Researcher: A tyrosine on the target sits among several binder residues at this site. The target is a DinB-like domain-containing protein from the Bacteroidota/Chlorobiota group, possibly just one domain of it, and the design is a 73-residue minibinder.

The target sequence is: MLKRSELEFIPEYFGNYINELEDLELSEALINYGPDLFRKEYTALEKAGDIIYAENKWTIKQIIQHIIDSERVFLYRALCFARGDKTELPSFDENSYAEMSESNRRDLDELITEFESVRTSGILLYNSFSLEMLNRTGICYNKKISPAAIGFVIAGHTLHHYKVIKDRYIPLI

The starting binder is: MLSPASRRERRRAARRREAREFLERQKNTPAYRAFLASQGGTISAGAVVAFFDKYGFEVFEGEVDFVLELVKQ

Modelled complex:
Amino acid sequence: MLKRSELEFIPEYFGNYINELEDLELSEALINYGPDLFRKEYTALEKAGDIIYAENKWTIKQIIQHIIDSERVFLYRALCFARGDKTELPSFDENSYAEMSESNRRDLDELITEFESVRTSGILLYNSFSLEMLNRTGICYNKKISPAAIGFVIAGHTLHHYKVIKDRYIPLI
Amino acid sequence: MLSPASRRERRRAARRREAREFLERQKNTPAYRAFLASQGGTISAGAVVAFFDKYGFEVFEGEVDFVLELVKQ
């Protein structure tokens, strides 16, 4: 199986998320750095409620919604590039999505359940990819990336936001 | 009411303004001076994004080139 260290290249921006990971196989990274991190902390996340740690920061619910939205976008990119689709794909407006989602009106359990469903779909998609598909490349907002790199970005992006919650939000309860 | 395209443009402009204001707040700090010194004559996009994140401004994927150019100014 493909390990993080076996990536043919690390993209400039997304490399920060990839570099947060241990040198795991992709399948392990997707399992280890997923919704279970939030399930294990459920009581603390519920207690934190709508806390923000500074002006203009997201709530925990907005962060989880952002993870879910980003993963859907990342999985679409991975699908397209694995299929050899050469269409250049756009960026998306993360802050606008977080604002327009109204995620603060949702239950925390509902959000984590949605995240579990999206990650399960992503794991099944990645299990279907051959090594050749994993190493194909595409262009997203002028940045080159592969389905393999996107898979590690998915895991690392989740880990990054989990660390933000653990380091910045949980101490405030 | 504004079109979807006009709303996206206004949000982008607001984000760019916030990034500029963030940088203005940082430019006179010892942390920012140390960051610039660590870059020498070549400023990497990854390092800029990491600095912004560390001091409370998450840089989104479509903003990376913009914030890199702000720091290079």

Modeller: That tyrosine is the target's Tyr13. Every structure and binding verdict here comes from computation, not experiment. Each binder mutant is compared with the parent, the best design so far.

Researcher: What does K54Y do? Lys54, in the binder's helix 3, only grazes target Arg168.

Modeller: Predicted binding is unchanged. Tyrosine makes equally little contact, and the parent stays, as it does whenever a mutant brings no improvement.

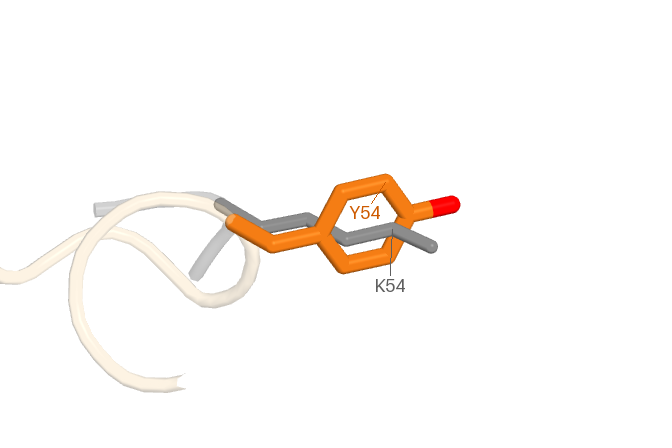
K54Y, with the old side chain gray and the new one orange; target residues, blue in close-ups, are too distant to appear here. These views use one predicted model apiece and draw its polar contacts as dashes; the text counts only contacts that most of the models share.

Researcher: And V59W? Val59, in a binder loop, hydrogen-bonds through its backbone to target Tyr13.

Modeller: It is expected to hurt. The mutant has no reliable placement on the target, so I can only suggest that tryptophan is too bulky for this close backbone approach.

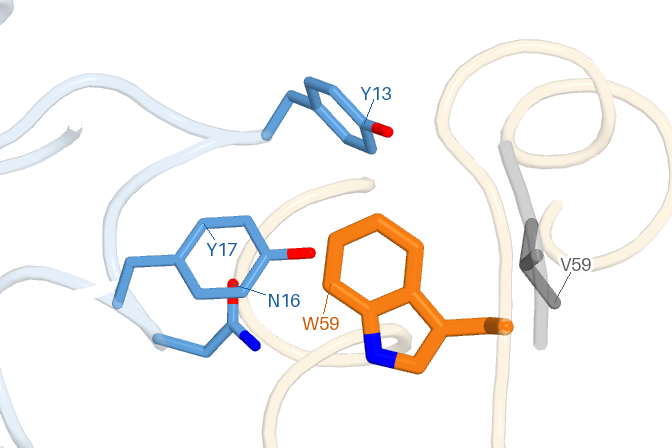
V59W with target Tyr13, Asn16 and Tyr17.

Researcher: Binder Val49, in helix 3, rests against the same Tyr13. How does V49Y fare?

Modeller: It is predicted to be harmless. Tyrosine keeps that contact and hydrogen-bonds to target Asn16, while binder arginines gain contacts elsewhere. These additions bring no net advantage, so valine stays.

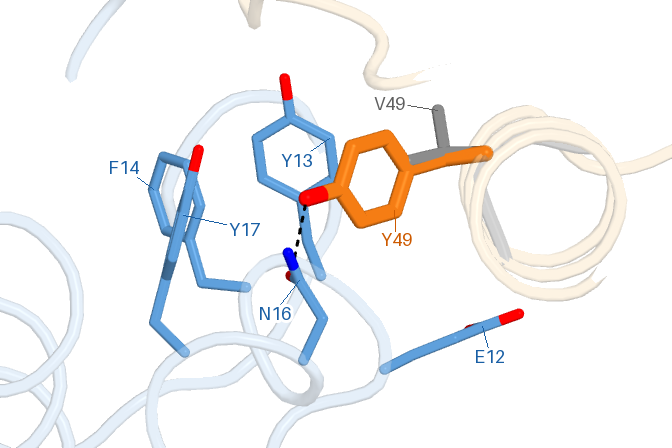
V49Y, with the old binder overlaid on the new pose, beside target Tyr13, Asn16 and Tyr17.

Researcher: What about E58D with E61V? Binder loop residue Glu58 skims target Tyr17, His66 and His161. Glu61, in binder helix 4, forms a salt bridge with target Arg77, lies against Tyr13 and Ser91, and hydrogen-bonds to Phe92, Glu94 and Tyr141.

Modeller: Predicted binding is reduced, and no dependable pose emerges. Valine cannot pair with Arg77, which is a plausible cause, but this mutant cannot separate the two mutations.

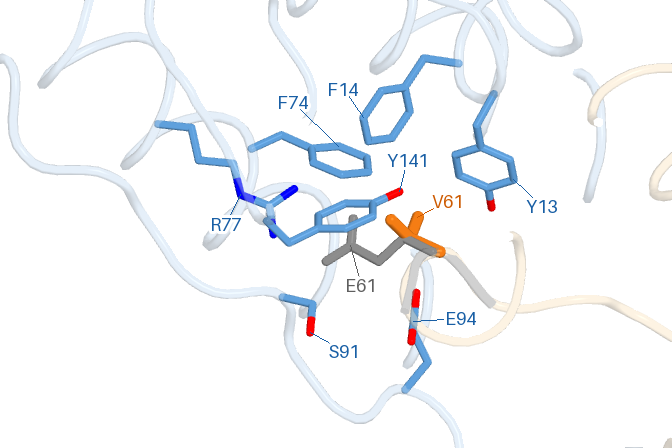
E61V, overlaid on the earlier design's pose, with target Tyr13, Arg77, Glu94 and Tyr141.

Researcher: In binder helix 1, Arg11 touches and hydrogen-bonds to target Ser96. Does R11K matter?

Modeller: It leaves predicted binding about the same. Lysine forms a salt bridge with target Glu99 instead, apparently an even trade.

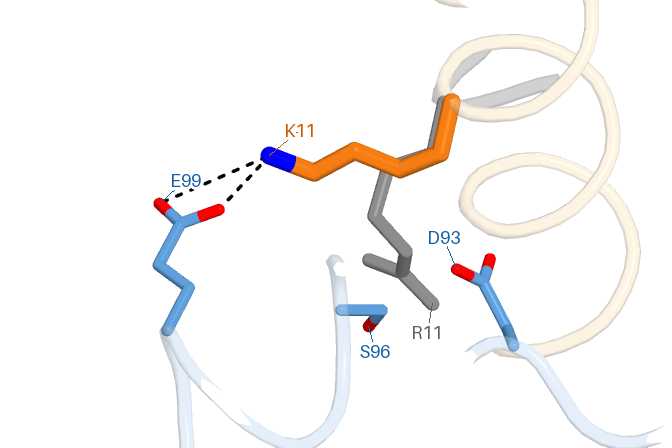
R11K with target Asp93, Ser96 and Glu99.

Researcher: Gly56, in the binder loop, makes a backbone hydrogen bond to target Lys57. What happens with G56D?

Modeller: It is predicted to boost binding greatly, and this mutant becomes the parent. Aspartate keeps the backbone bond, nestles against target Tyr53 with a hydrogen bond, and forms salt bridges with target Lys57 and Arg168. Its carboxylate probably satisfies a positively charged patch that glycine leaves unused.

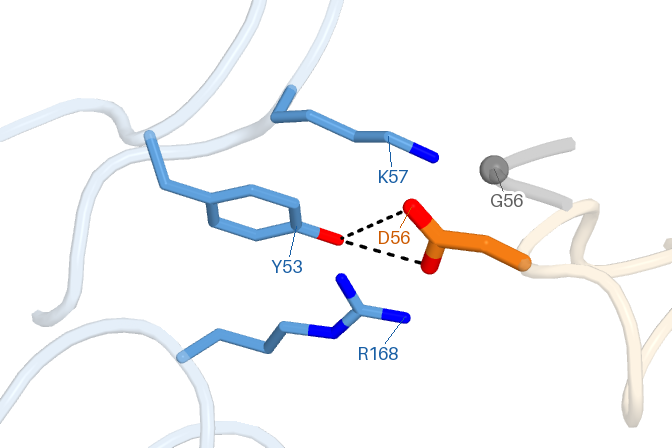
G56D with target Tyr53, Lys57 and Arg168.

Researcher: And A50Q? Ala50, in binder helix 3, hardly reaches target Asn16.

Modeller: Predicted binding is unchanged. Glutamine still only brushes Asn16, and binder Arg15 loses its contact with target Asn95 at no evident cost.

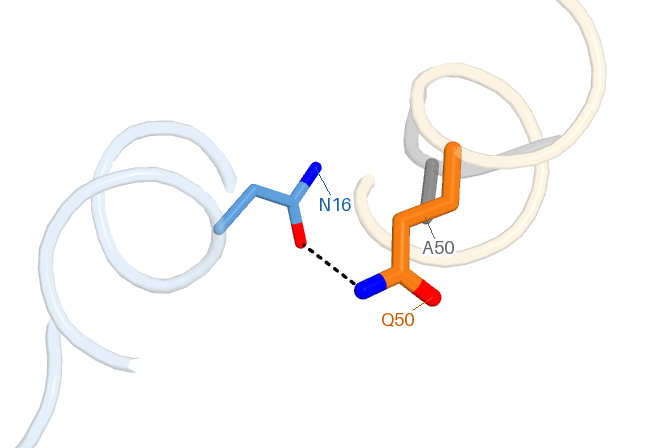
A50Q beside target Asn16.

Researcher: Gly62, in binder helix 4, has a faint contact with target Ser91. What does G62S do?

Modeller: It is expected to help and is carried forward. The serine backbone hydrogen-bonds to target Glu94 and Tyr141, and its hydroxyl also bonds to Glu94. Nearby, binder Glu58, Phe60 and Glu61 gain contacts with target His160, His66 and Phe14 respectively, although Glu61 gives up contacts with target Phe92 and Tyr141. A small hydrogen-bond donor seems to suit this spot beside an acid.

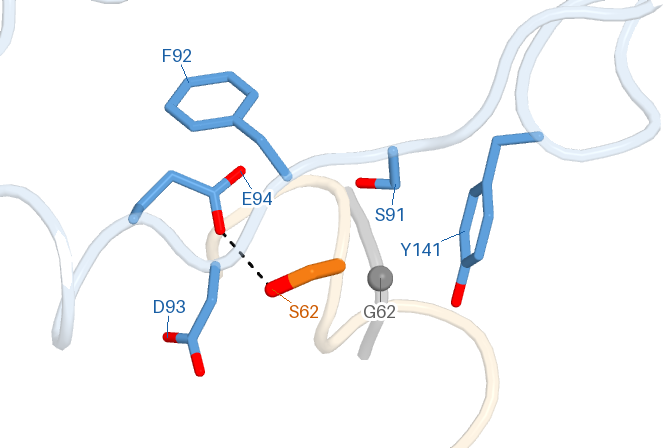
G62S with target Ser91, Phe92, Asp93, Glu94 and Tyr141.

Researcher: How about V59L with F60W in the binder loop? Val59 has its backbone bond to target Tyr13, and Phe60 lies against target Trp58, His66, Glu94 and Asn95.

Modeller: The pair is predicted to be very harmful. No trustworthy pose results. Both side chains grow, so crowding is a reasonable guess, though neither mutation can be blamed alone.

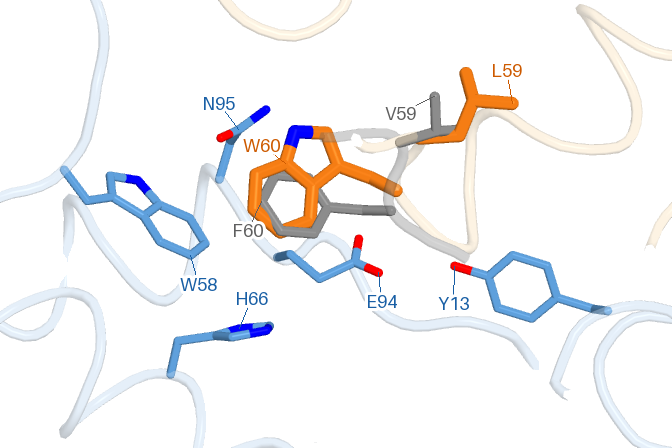
F60W and V59L with target Tyr13, Trp58, His66, Glu94 and Asn95.

Researcher: In the same binder loop, Phe57 just grazes target Lys57. What of F57W?

Modeller: It is predicted to diminish binding. Tryptophan finds no lasting target contact. Other contacts rearrange, and binder Gly46 loses its backbone bond to target Asn16, so the larger ring may act indirectly by shifting how the binder sits.

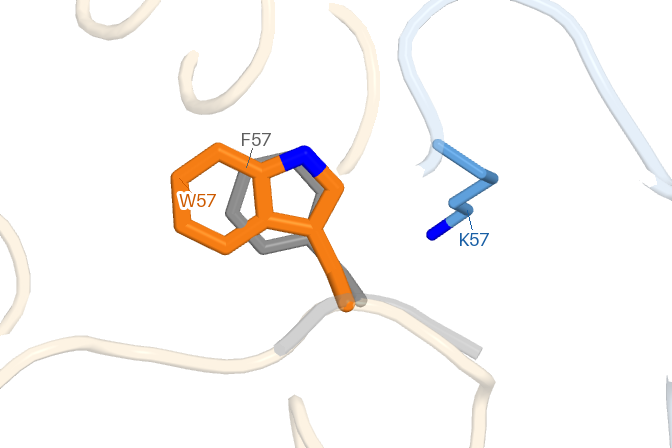
F57W beside target Lys57.

Researcher: Arg7, in binder helix 1, lightly touches target Glu99 and Met100. What does R7Y give?

Modeller: Predicted binding is reduced. Tyrosine lies against both residues and hydrogen-bonds to Glu99, while binder Glu18 loses a hydrogen bond to target Asn56. The contacts do not clearly explain the result, but removing a positive charge near an acidic surface may contribute.

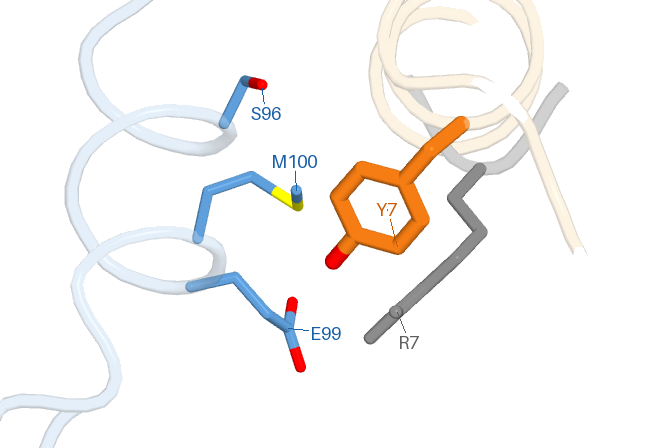
R7Y with target Ser96, Glu99 and Met100.

Researcher: And D53S? Asp53, in binder helix 3, makes only marginal contact with target His160.

Modeller: It is expected to hurt badly. Serine touches His160 just as lightly, and binder Ser62 loses its backbone bond to target Glu94. Local contacts do not account for so large a drop; perhaps aspartate supports the binder's shape or charge balance.

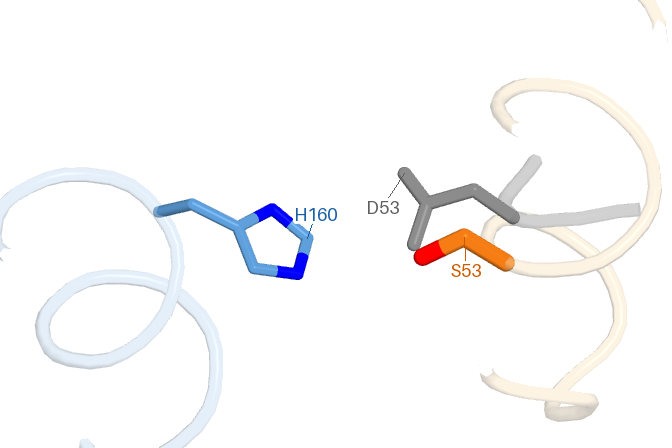
D53S beside target His160.

Researcher: Binder Asp56 engages target Tyr53, Lys57 and Arg168 from the loop. What happens with D56A?

Modeller: Predicted binding is sharply reduced. Alanine retains only the backbone bond to Lys57, just as glycine does. Together, these variants suggest that the benefit comes from the carboxylate's interactions, and that simply replacing a flexible glycine is not enough.

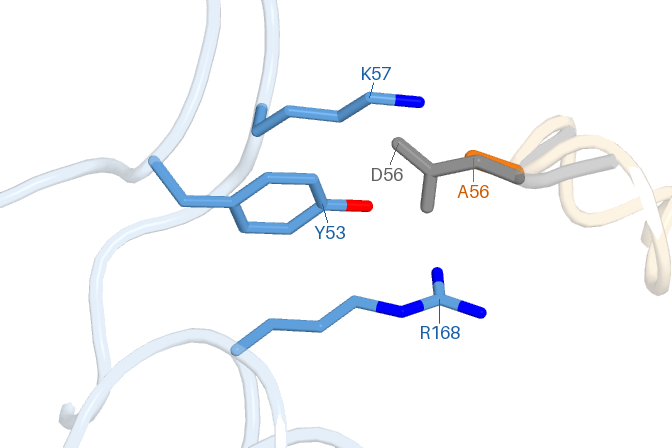
D56A with target Tyr53, Lys57 and Arg168.

Researcher: What about E61I? Binder Glu61 now contacts target Tyr13, Phe14 and Ser91 and pairs with Arg77. Its backbone bonds to target Tyr13 and Glu94, and its charge sits near Glu94's like charge.

Modeller: That is predicted to diminish binding greatly. Isoleucine leans on target Tyr13, Phe14 and Tyr141, but the salt bridge and both backbone bonds vanish, as does binder Ser62's bond to Tyr141. Hydrophobic contact apparently cannot replace this polar network, even with the repulsion removed. That also fits the mutant containing E61V.

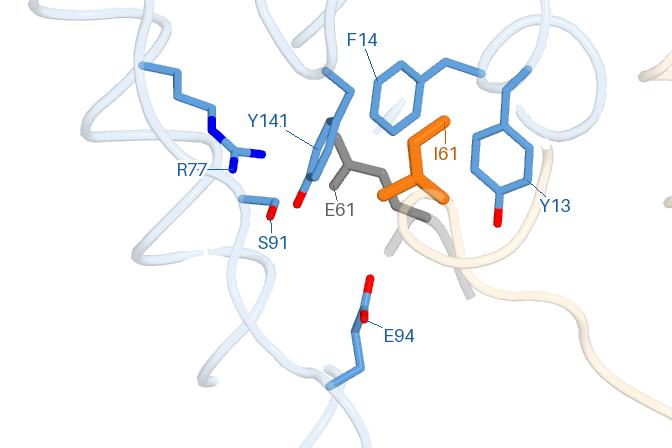
E61I with target Tyr13, Phe14, Arg77, Glu94 and Tyr141.

Researcher: How does R8F with A45T fare? Arg8, in binder helix 1, rests on target Ser96, and Ala45, in binder helix 3, skims target Glu12.

Modeller: Predicted binding is improved, and both mutations join the parent. Phenylalanine spreads across target Asp93, Ser96 and Tyr97, with a backbone bond to Ser96. Threonine hydrogen-bonds to Glu12 and touches target Tyr13 too. Binder Arg7 also gains a salt bridge with target Glu102. Fuller surface coverage may explain the gain, but either mutation or both could be responsible.

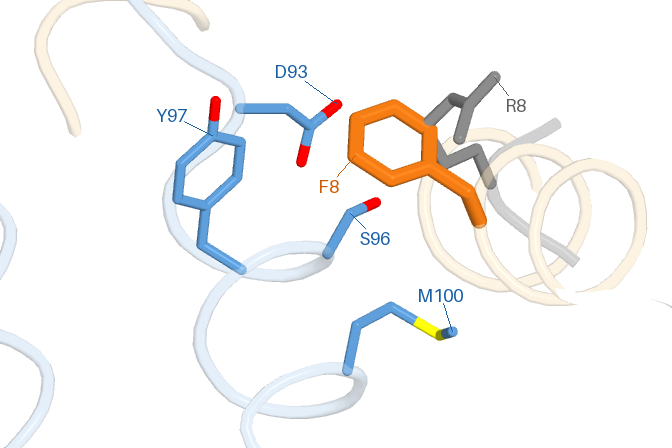
R8F with target Asp93, Ser96, Tyr97 and Met100.

Researcher: Asp65, in binder helix 4, lies against target Tyr141. What does D65E do?

Modeller: It is predicted to be harmless, with no gain, so aspartate stays. Glutamate only brushes target Tyr141 and Asn142, while binder Glu58 gains a hydrogen bond to target Tyr17, possibly compensating.

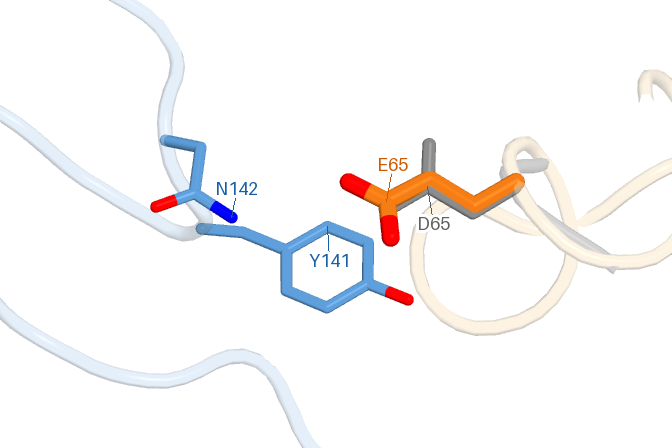
D65E with target Tyr141 and Asn142.

Researcher: And S44T with A50Q? Binder loop residue Ser44 has no persistent target contact, and binder Ala50 still grazes target Asn16.

Modeller: Predicted binding stays level, and neither is kept. Threonine also finds no steady partner. Glutamine now hydrogen-bonds to Asn16, but that may merely replace bonds to water.

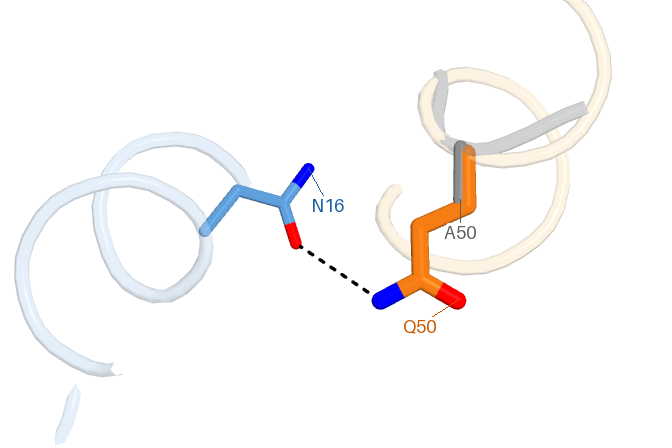
A50Q, from the double mutant, beside target Asn16.

Researcher: What about A14R with D65E? Ala14, in binder helix 1, has no stable target contact, and binder Asp65 rests on target Tyr141.

Modeller: The combination is predicted to be harmful. Arginine finds no lasting partner, and glutamate scarcely reaches Tyr141. Binder Glu18 regains its bond to target Asn56, but binder Arg7 loses its salt bridge and Phe8 its backbone bond. Since D65E alone is neutral, A14R probably disturbs helix 1, alone or through the pairing.

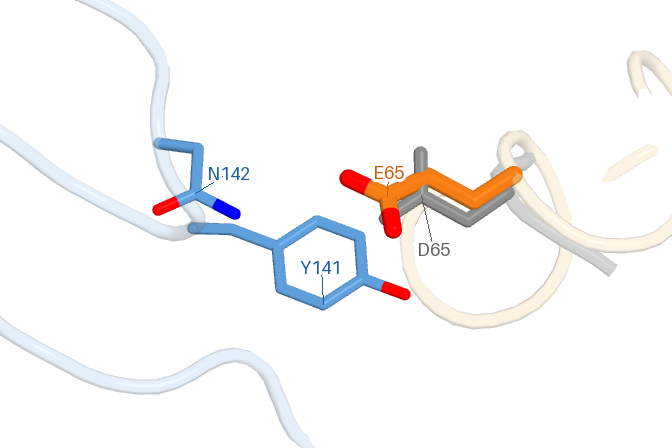
D65E, from the double mutant, with target Tyr141 and Asn142.

Researcher: Which design comes out best overall?

Modeller: The one carrying G56D, G62S, R8F and A45T. Its predicted binding is greatly improved over the start, and its interface is modelled with confidence.

Its sequence is: MLSPASRFERRRAARRREAREFLERQKNTPAYRAFLASQGGTISTGAVVAFFDKYDFEVFESEVDFVLELVKQ

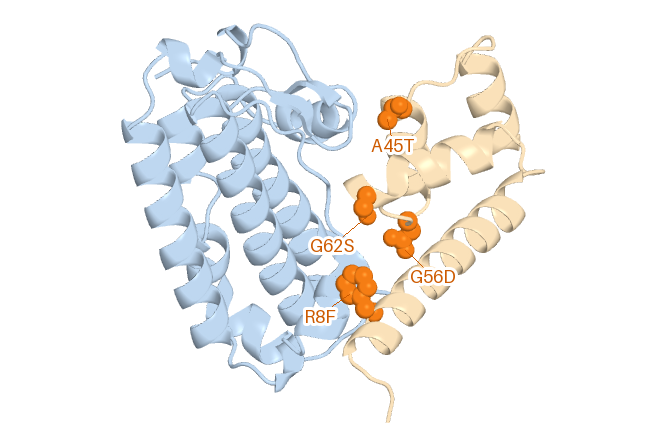
The final complex, with the target pale blue, the binder pale orange and side chains that differ from the start as orange spheres.

Researcher: So what does this target want from a binder?

Modeller: The predictions favor two acidic anchors on the binder: Asp56, facing target Tyr53, Lys57 and Arg168, and Glu61, pairing with target Arg77 beside Tyr13 and Phe14. They also favor a small hydroxyl side chain at binder position 62 to meet target Glu94. Around this core, binder Phe8 and Thr45 are favored as a pair, and binder Arg7 and Asp53 are worth retaining, although the aspartate's role is unexplained.

The predictions argue against hydrophobic replacements for either anchor and against extra bulk in the binder loop, where Phe57, Val59 and Phe60 fare better than the mutants that enlarge them. A14R with D65E is also best avoided. Binder positions 11, 49, 50, 54 and 65 tolerate the single mutations tried, but an extra modelled contact there is no promise of better predicted binding.